Side-chain swaps in an antibody Fv against a Nocardia TrmB family regulator

The target is a TrmB family transcriptional regulator from Nocardia, possibly a single domain of it: MAFAEPEAKVLGALSTLDPSQALTARQLCRAIRLPENSIHRVLLRFSRTGLAMSTLQGPARWRCTDCGRLAITRPVYSDYVRTRP

The starting Fv, numbered sequentially along each chain: VH: EVQLQESGPSLVKPSQTLSLTCSVTGDSIDIGLYSWIRKFPGNKLEYMGYILDPGVTGYHPSLKSRISITRDTSKNQHYLQLSSVTTEDTATYYCANTWRDYWGEGTLVTVSA VL: DIVLTQSPATLSVTPGDSVSLSCRASQSISVFLHWYQQKSHESPRLLIKYASQLVSGIPSRFSGSGSGTDFTLSINSVETEDFGMYFCQQTLKSIRTFGGGTKLEIK

Predicted structure:
Amino acid sequence: MAFAEPEAKVLGALSTLDPSQALTARQLCRAIRLPENSIHRVLLRFSRTGLAMSTLQGPARWRCTDCGRLAITRPVYSDYVRTRP
Amino acid sequence: EVQLQESGPSLVKPSQTLSLTCSVTGDSIDIGLYSWIRKFPGNKLEYMGYILDPGVTGYHPSLKSRISITRDTSKNQHYLQLSSVTTEDTATYYCANTWRDYWGEGTLVTVSA
Amino acid sequence: DIVLTQSPATLSVTPGDSVSLSCRASQSISVFLHWYQQKSHESPRLLIKYASQLVSGIPSRFSGSGSGTDFTLSINSVETEDFGMYFCQQTLKSIRTFGGGTKLEIK
């Protein structure tokens, strides 16, 4: 549970874009106002679990996979994305 | 909580550029995909486009040649510019943060000679 | 290009009635379908996210169902505060689209 909110924020940001749009960790950091090291840790976890993937060349740019798109619909993630505080 | 408020002119002449500002205030501003949505007379809603900091945007295809959505992060403001307006652009314009379901009150813009 | 068709355009009912509103997508959108309520002179309010998930603070008389192309919003025992416009919205594509709306009005 310690990283549920950061994971939901990163996955939420990536899942709202068109498949052709990809973001660097720095862009994500500015968009969701989390420390860059937290975002890197989340992205690596998503890469290992198949929820996000990065470009192979140049600065890594991240996008949501089809599995990641389905995962955001689960309450553990969707409550953070569309929940009113 | 977060509040969004639209501001700008309520009357614009045809062929001019419509410019609106969305001001975001509150003590929990932590996620931002900001969108502009308009409601036409007759209760039809149109999603115009979005901006995700830092300047990643997407626009409705029918508006692509006329629309610009920009952001000033230091002011927590987002801007809509719609050029070459016609009377068909008369609508109530909303800004929204669709991740958190926050909407502004909306501002009616009438395009008339 | 995803068109959402809502039916009926208008529902006239008496408080206490139960109703169902339909939203049909022109192509499969999985569960990326959301329901909004908009009353006169108010901003839209999210009722249901991801086809069936009730938003916190929304009365339990509201429910949603469906996946793919056919979706339903149900209101069990309509209350006077429920009258207004209802819109479905898809978020499968980054450029979202709304249905044409269903007006729920008092008979």
């Amino acid at each position: 549970m310690a990283f549920a909110e950061p994971e939901a924020k990163v996955l939420g940001a990536l899942s709202t874009l068109d498949p052709s749009q990809a973001l660097t960790a720095r862009q994500l950091c500015r968009a969701i106002r989390l420390p860059e090291n937290s975002i890197h840790r989340v992205l690596l976890r998503f890469s290992r679990t198949g929820l996000a993937m990065s470009t192979l060349q140049g600065p890594a740019r991240w996008r949501c996979t089809d599995c990641g798109r389905l995962a955001i619909t689960r309450p553990v993630y969707s409550d953070y994305v569309r929940t009113r505080p | 909580e977060v509040q969004l408020q639209e501001s700008g002119p309520s009357l614009v002449k045809p062929s001019q550029t419509l410019s609106l500002t969305c001001s975001v205030t509150g003590d929990s501003i932590d996620i931002g995909l900001y969108s502009w949505i308009r409601k036409f007379p007759g209760n039809k809603l149109e999603y115009m486009g979005y901006i995700l900091d830092p300047g990643v945007t997407g626009y409705h295809p029918s508006l692509k040649s006329r629309i610009s959505i920009t952001r000033d992060t230091s002011k927590n403001q987002h801007y809509l510019q719609l050029s070459s307006v016609t009377t068909e652009d008369t609508a109530t314009y909303y800004c929204a943060n669709t991740w958190r379901d926050y909407w502004g009150e909306g501002t009616l813009v009438t395009v008339s000679a | 290009d995803i068109v959402l068709t809502q039916s009926p355009a208008t529902l006239s009912v008496t408080p206490g009635d139960s109703v169902s509103l339909s939203c049909r997508a022109s192509q499969s959108i999985s569960v990326f379908l959301h329901w909004y309520q908009q009353k006169s002179h108010e901003s839209p309010r999210l009722l249901i996210k991801y086809a069936s998930q009730l938003v916190s603070g929304i009365p339990s008389r509201f429910s949603g169902s469906g996946s793919g192309t056919d979706f339903t919003l149900s209101i069990n025992s309509v209350e006077t505060e429920d009258f207004g416009m209802y819109f479905c919205q898809q978020t499968l594509k980054s450029i979202r689209t709304f249905g044409g709306g269903t007006k729920l009005e008092i008979k």

All structures and effects on binding here come from computational prediction, with nothing measured.

1. Light K49L, a framework swap, ranks far lower than the starting Fv, which remains the baseline. The lysine forms a salt bridge with target D79 and a hydrogen bond to the backbone of target S78. Leucine's side chain can do neither, which may be why the design cannot be placed reliably on the target.

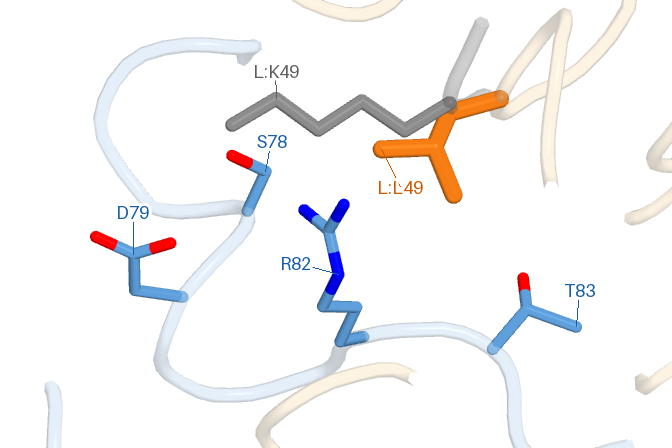
Light K49L near target S78, D79 and R82, with the old side chain gray, the new one orange and target residues blue. In every panel, a dashed line is a polar contact in that particular model; the description keeps to bonds found in a majority of the models.

2. Heavy D30H+R100P (CDR-H1 and H3) with light S30Y (CDR-L1) makes predicted binding much weaker. Heavy D30 pairs with target K9, despite lying near the like-charged E5, while the other two residues only graze the target. No dependable complex emerges. Losing the salt bridge or constraining CDR-H3 with proline could be responsible, but the effects cannot be separated.

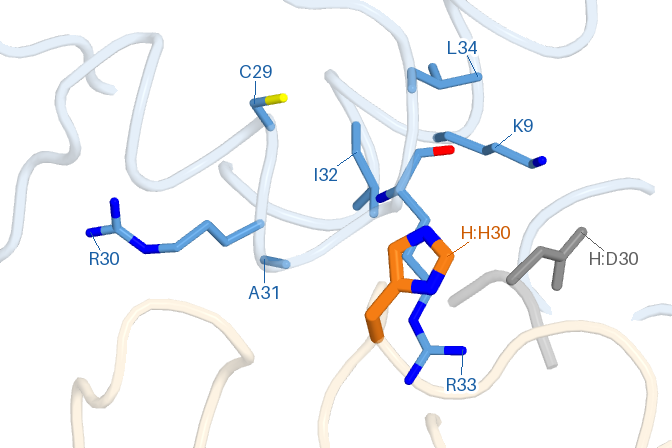
Heavy D30H, overlaid on the baseline pose, near target K9 and the stretch from C29 to L34.

3. Heavy I29R+G55D+Y102N, one swap in each heavy CDR, ranks higher and becomes the baseline. Where glycine made no lasting contact, heavy D55 forms a salt bridge with R30 on a target helix. Heavy R29 only brushes target R33, losing the backbone hydrogen bond that isoleucine had, and heavy position 102 has no consistent contact either way. The new charge pair is a plausible cause, though it is never tested alone.

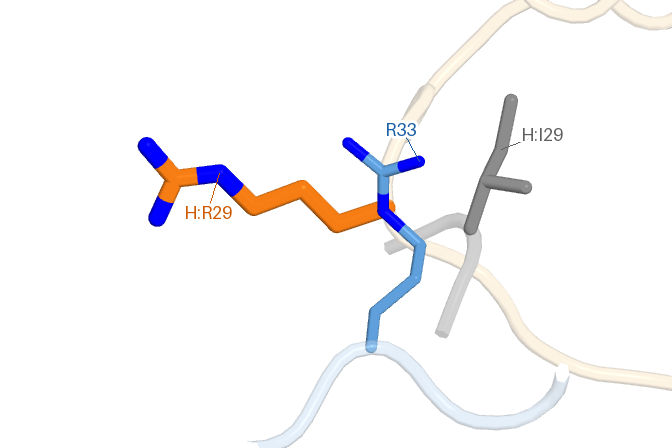
Heavy I29R beside target R33.

4. With light S94D in CDR-L3, predicted affinity falls sharply. The serine rests against L17 in a target loop and hydrogen-bonds to D18 through both backbone and side chain. Aspartate would put a negative charge beside target D18, and that repulsion probably contributes to the lack of a clear binding mode.

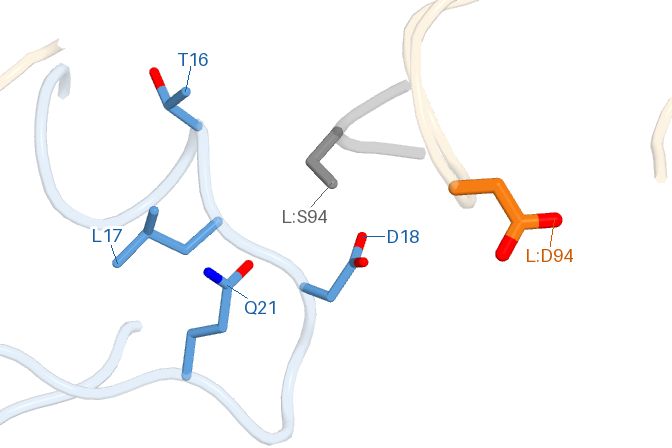
Light S94D, overlaid on the baseline pose, with target T16, L17, D18 and Q21.

5. The framework swap light K49T ranks worse than the baseline. Threonine leans on target R82 but gives up lysine's bonds to target S78 and D79, and light Y50 and Q53 also lose contacts with S78. As with leucine, the likely problem is a shorter, uncharged side chain at a polar patch.

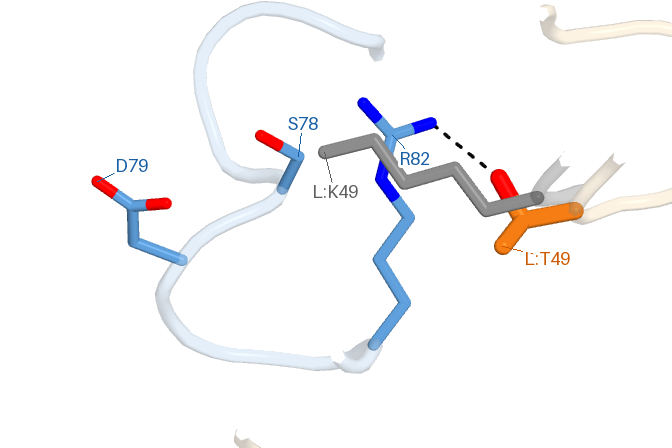
Light K49T with target S78, D79 and R82.

6. Light S30R+Q53M+S94F, spanning all three light CDRs, ranks far lower. In the baseline, light Q53 hydrogen-bonds to target S78 and the T73 backbone, light S94 bonds to target D18, and light S30 has no regular partner. The new design's placement is uncertain. Trading two polar side chains for hydrophobic ones could explain that, although no single swap can be blamed.

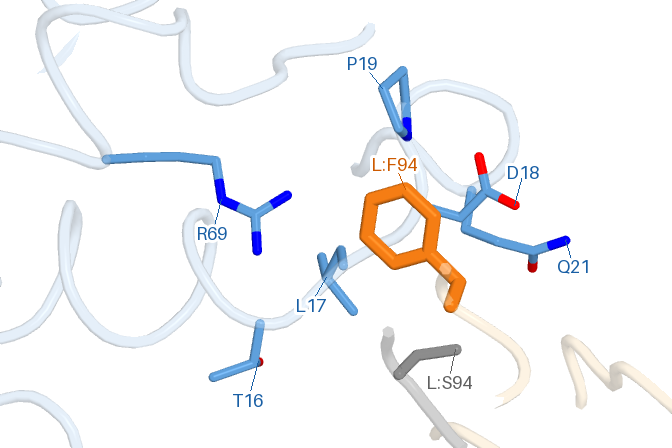
Light S94F with target T16 through P19, Q21 and R69.

7. For heavy W99E+D101Q (CDR-H3) with light S56Y (CDR-L2), predicted binding is far weaker. Heavy W99 covers a largely nonpolar helical surface at target G12, A13, I32 and V81 and hydrogen-bonds to T16, whereas the other two residues hardly reach the target. The design finds no convincing orientation. Putting a carboxylate in place of that broad ring is the leading suspect, though the accompanying swaps may contribute.

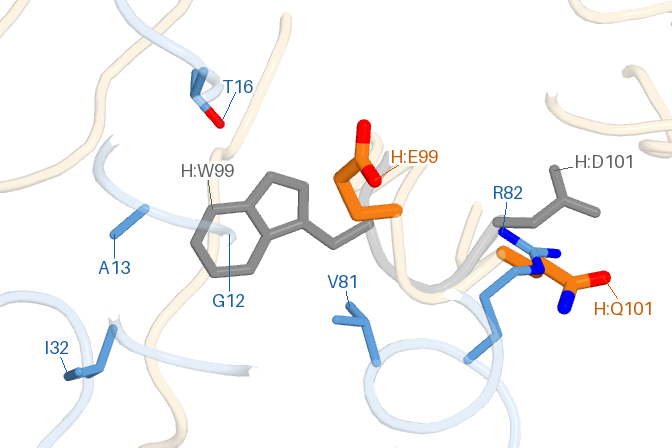
Heavy W99E+D101Q, overlaid on the baseline pose, with target G12, A13, T16, I32, V81 and R82.

8. Predicted affinity rises with light L92R in CDR-L3, so this swap joins the baseline. The local contacts do not explain it: a backbone hydrogen bond to target R69 disappears, leaving two positive charges close together. Elsewhere, light H34 gains packing and a hydrogen bond with target R82, and light K49 exchanges its salt bridge to target D79 for a bond to the V81 backbone. The benefit may come from this rearrangement.

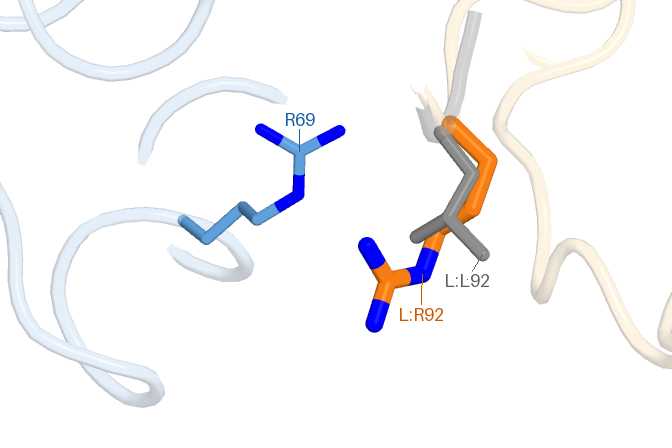
Light L92R beside target R69.

9. Heavy S28Y+R29N+I31E, all in CDR-H1, ranks much worse. The old residues only skim the target around K9 and A31 to R33; afterward, heavy E31 alone keeps a faint contact. Heavy G32 loses its backbone hydrogen bond to target A31, and light H34 its bond to target R82, although CDR-H2 gains contacts with target L17 and R30. These positions may matter through the way they seat the loop.

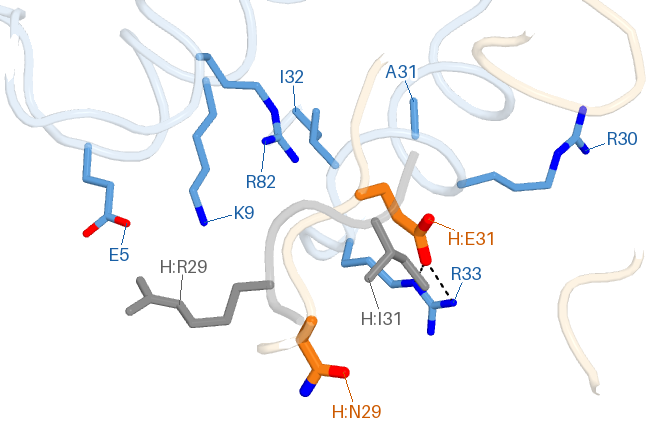
Heavy R29N+I31E with target E5, K9, R30 through R33 and R82.

10. Heavy L33Q in CDR-H1 weakens predicted binding greatly. Leucine sits against target T16, on a helix that heavy W99 also contacts. The glutamine design gives no trustworthy structure to inspect, but a polar amide presumably suits this packing site poorly.

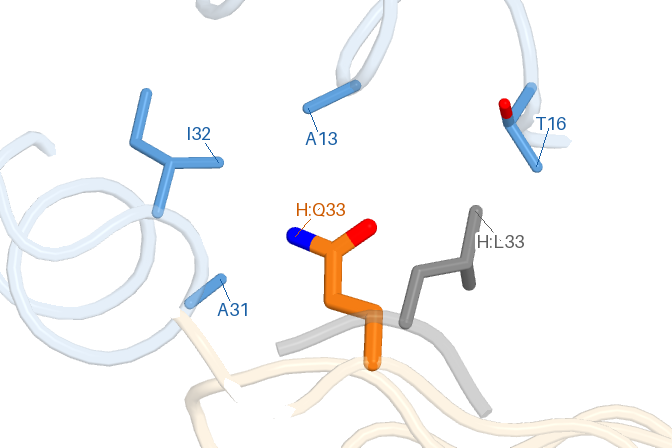
Heavy L33Q, overlaid on the baseline pose, with target A13, T16, A31 and I32.

11. Heavy I31L, also in CDR-H1, ranks far lower. Isoleucine has only a glancing contact with target A31, so the contacts do not explain why the binding mode becomes uncertain. Its branching close to the backbone might help shape the loop.

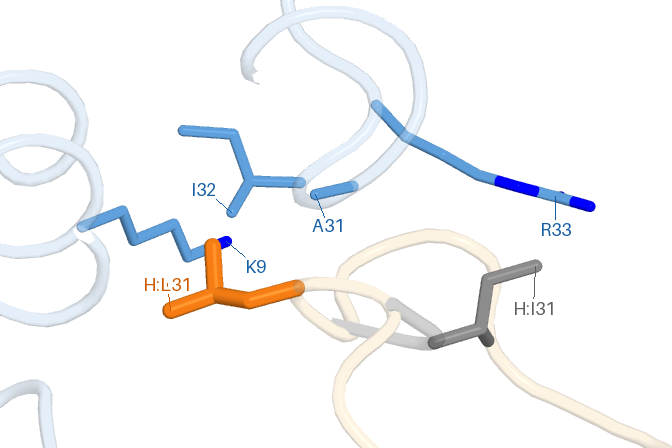
Heavy I31L, overlaid on the baseline pose, with target K9, A31, I32 and R33.

12. With light H34A in CDR-L1, predicted affinity falls. Histidine packs against target R82 and hydrogen-bonds to it, while the small alanine makes no lasting contact. Light Y36 and L46 lose contacts with that arginine too, suggesting that histidine helps hold it against the light chain in this pose.

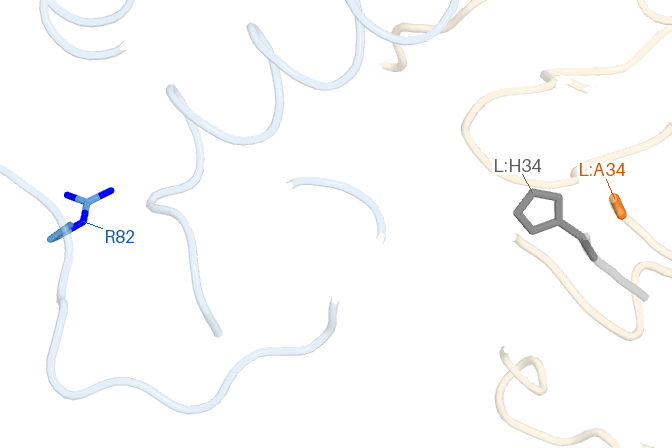
Light H34A beside target R82.

13. Heavy R100Y in CDR-H3 ranks far worse. Arginine grazes the target's tail at T83 to P85, and tyrosine instead brushes target K9, V81 and R82. Light H34 and L46 let go of target R82, and new packing on target L17, P75 and S78 apparently fails to compensate. The bulky, rigid ring may disturb the fit around R82.

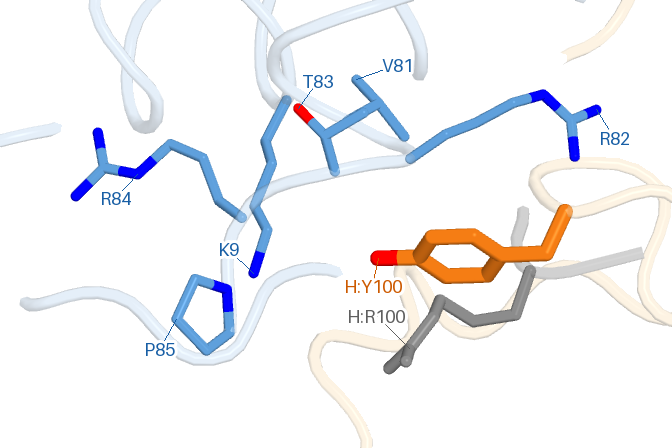
Heavy R100Y with target K9 and V81 through P85.

14. Heavy R100M, at the same position, ranks better and is carried into the baseline. Methionine itself has no consistent target contact, but the pose shifts. Heavy I31, Y50 and D53 gain packing on target G12, L17 and A31, respectively. Meanwhile, heavy G32 and W99 lose backbone bonds to target A31 and R82, and heavy L52 leaves target L23. Since tyrosine also removes the charge, neutrality alone cannot explain the gain; a slim, flexible, uncharged chain may permit the new seating.

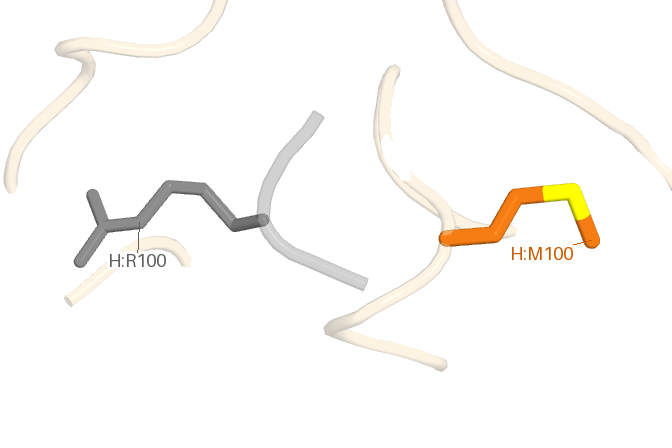
Heavy R100M, with the old binder overlaid on the new pose and no target residue near enough to draw.

15. Light S30D+F32L+S94L (CDR-L1 and L3) gives much weaker predicted binding. In the baseline, light F32 lies against target R69 and T73, light S94 bonds to target D18, and light S30 just reaches target L70. The design has no well-defined placement, plausibly because it loses both an aromatic face and a hydrogen-bonding hydroxyl, though each swap's share is unknown.

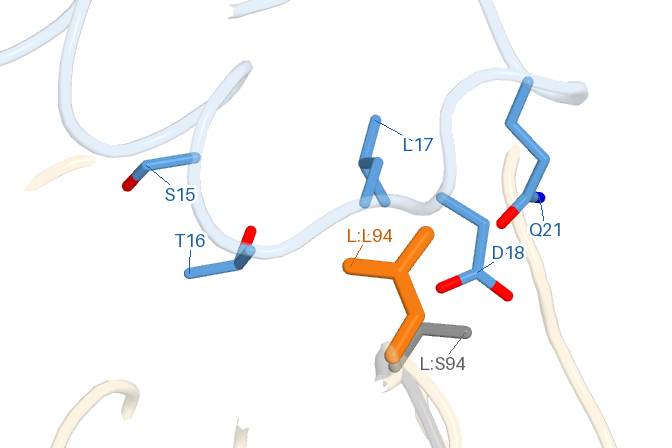
Light S94L, overlaid on the baseline pose, with target S15 through D18 and Q21.

The best overall is design 14, carrying heavy I29R+G55D+R100M+Y102N and light L92R. It ranks far higher than the start, and its predicted interface is moderately confident.

Its sequence: VH: EVQLQESGPSLVKPSQTLSLTCSVTGDSRDIGLYSWIRKFPGNKLEYMGYILDPDVTGYHPSLKSRISITRDTSKNQHYLQLSSVTTEDTATYYCANTWMDNWGEGTLVTVSA VL: DIVLTQSPATLSVTPGDSVSLSCRASQSISVFLHWYQQKSHESPRLLIKYASQLVSGIPSRFSGSGSGTDFTLSINSVETEDFGMYFCQQTRKSIRTFGGGTKLEIK

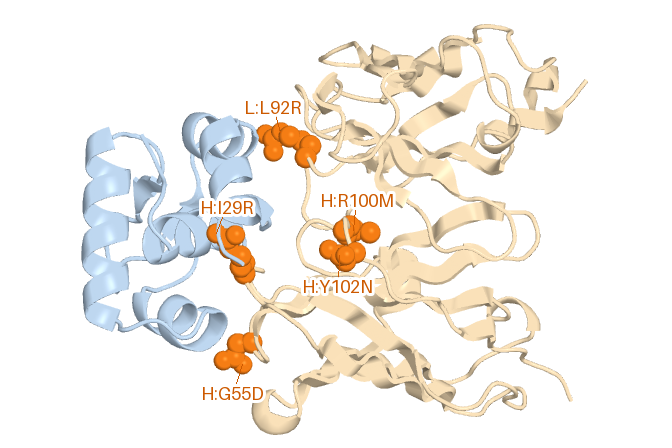
The final complex, with the target pale blue, the binder pale orange and side chains that differ from the start as orange spheres.

On the heavy chain, the predictions favor hydrophobic packing on the target's helices, with a large aromatic at W99 over target G12, T16, I72 and Y77, and isoleucine at 31 against target K9, G12 and A13. Acidic heavy D53 and D55 pair with target R30, and the long heavy R29 reaches target Y80, V81 and R84, though the swaps at 29 and 55 are supported only as part of a group. Methionine at heavy 100 and arginine at light 92 seem to help indirectly.

On the light chain, the predictions favor a small hydroxyl at S94 for target D18, lysine at 49 near target S78, and probably aromatic F32 and polar Q53 at target T73. They also favor keeping heavy L33 and light H34, both tested before the pose shifts. They argue against an acid at light 94, shorter neutral residues at light 49, tyrosine at heavy 100, probably a charge at heavy 99, and even the conservative change to leucine at heavy 31.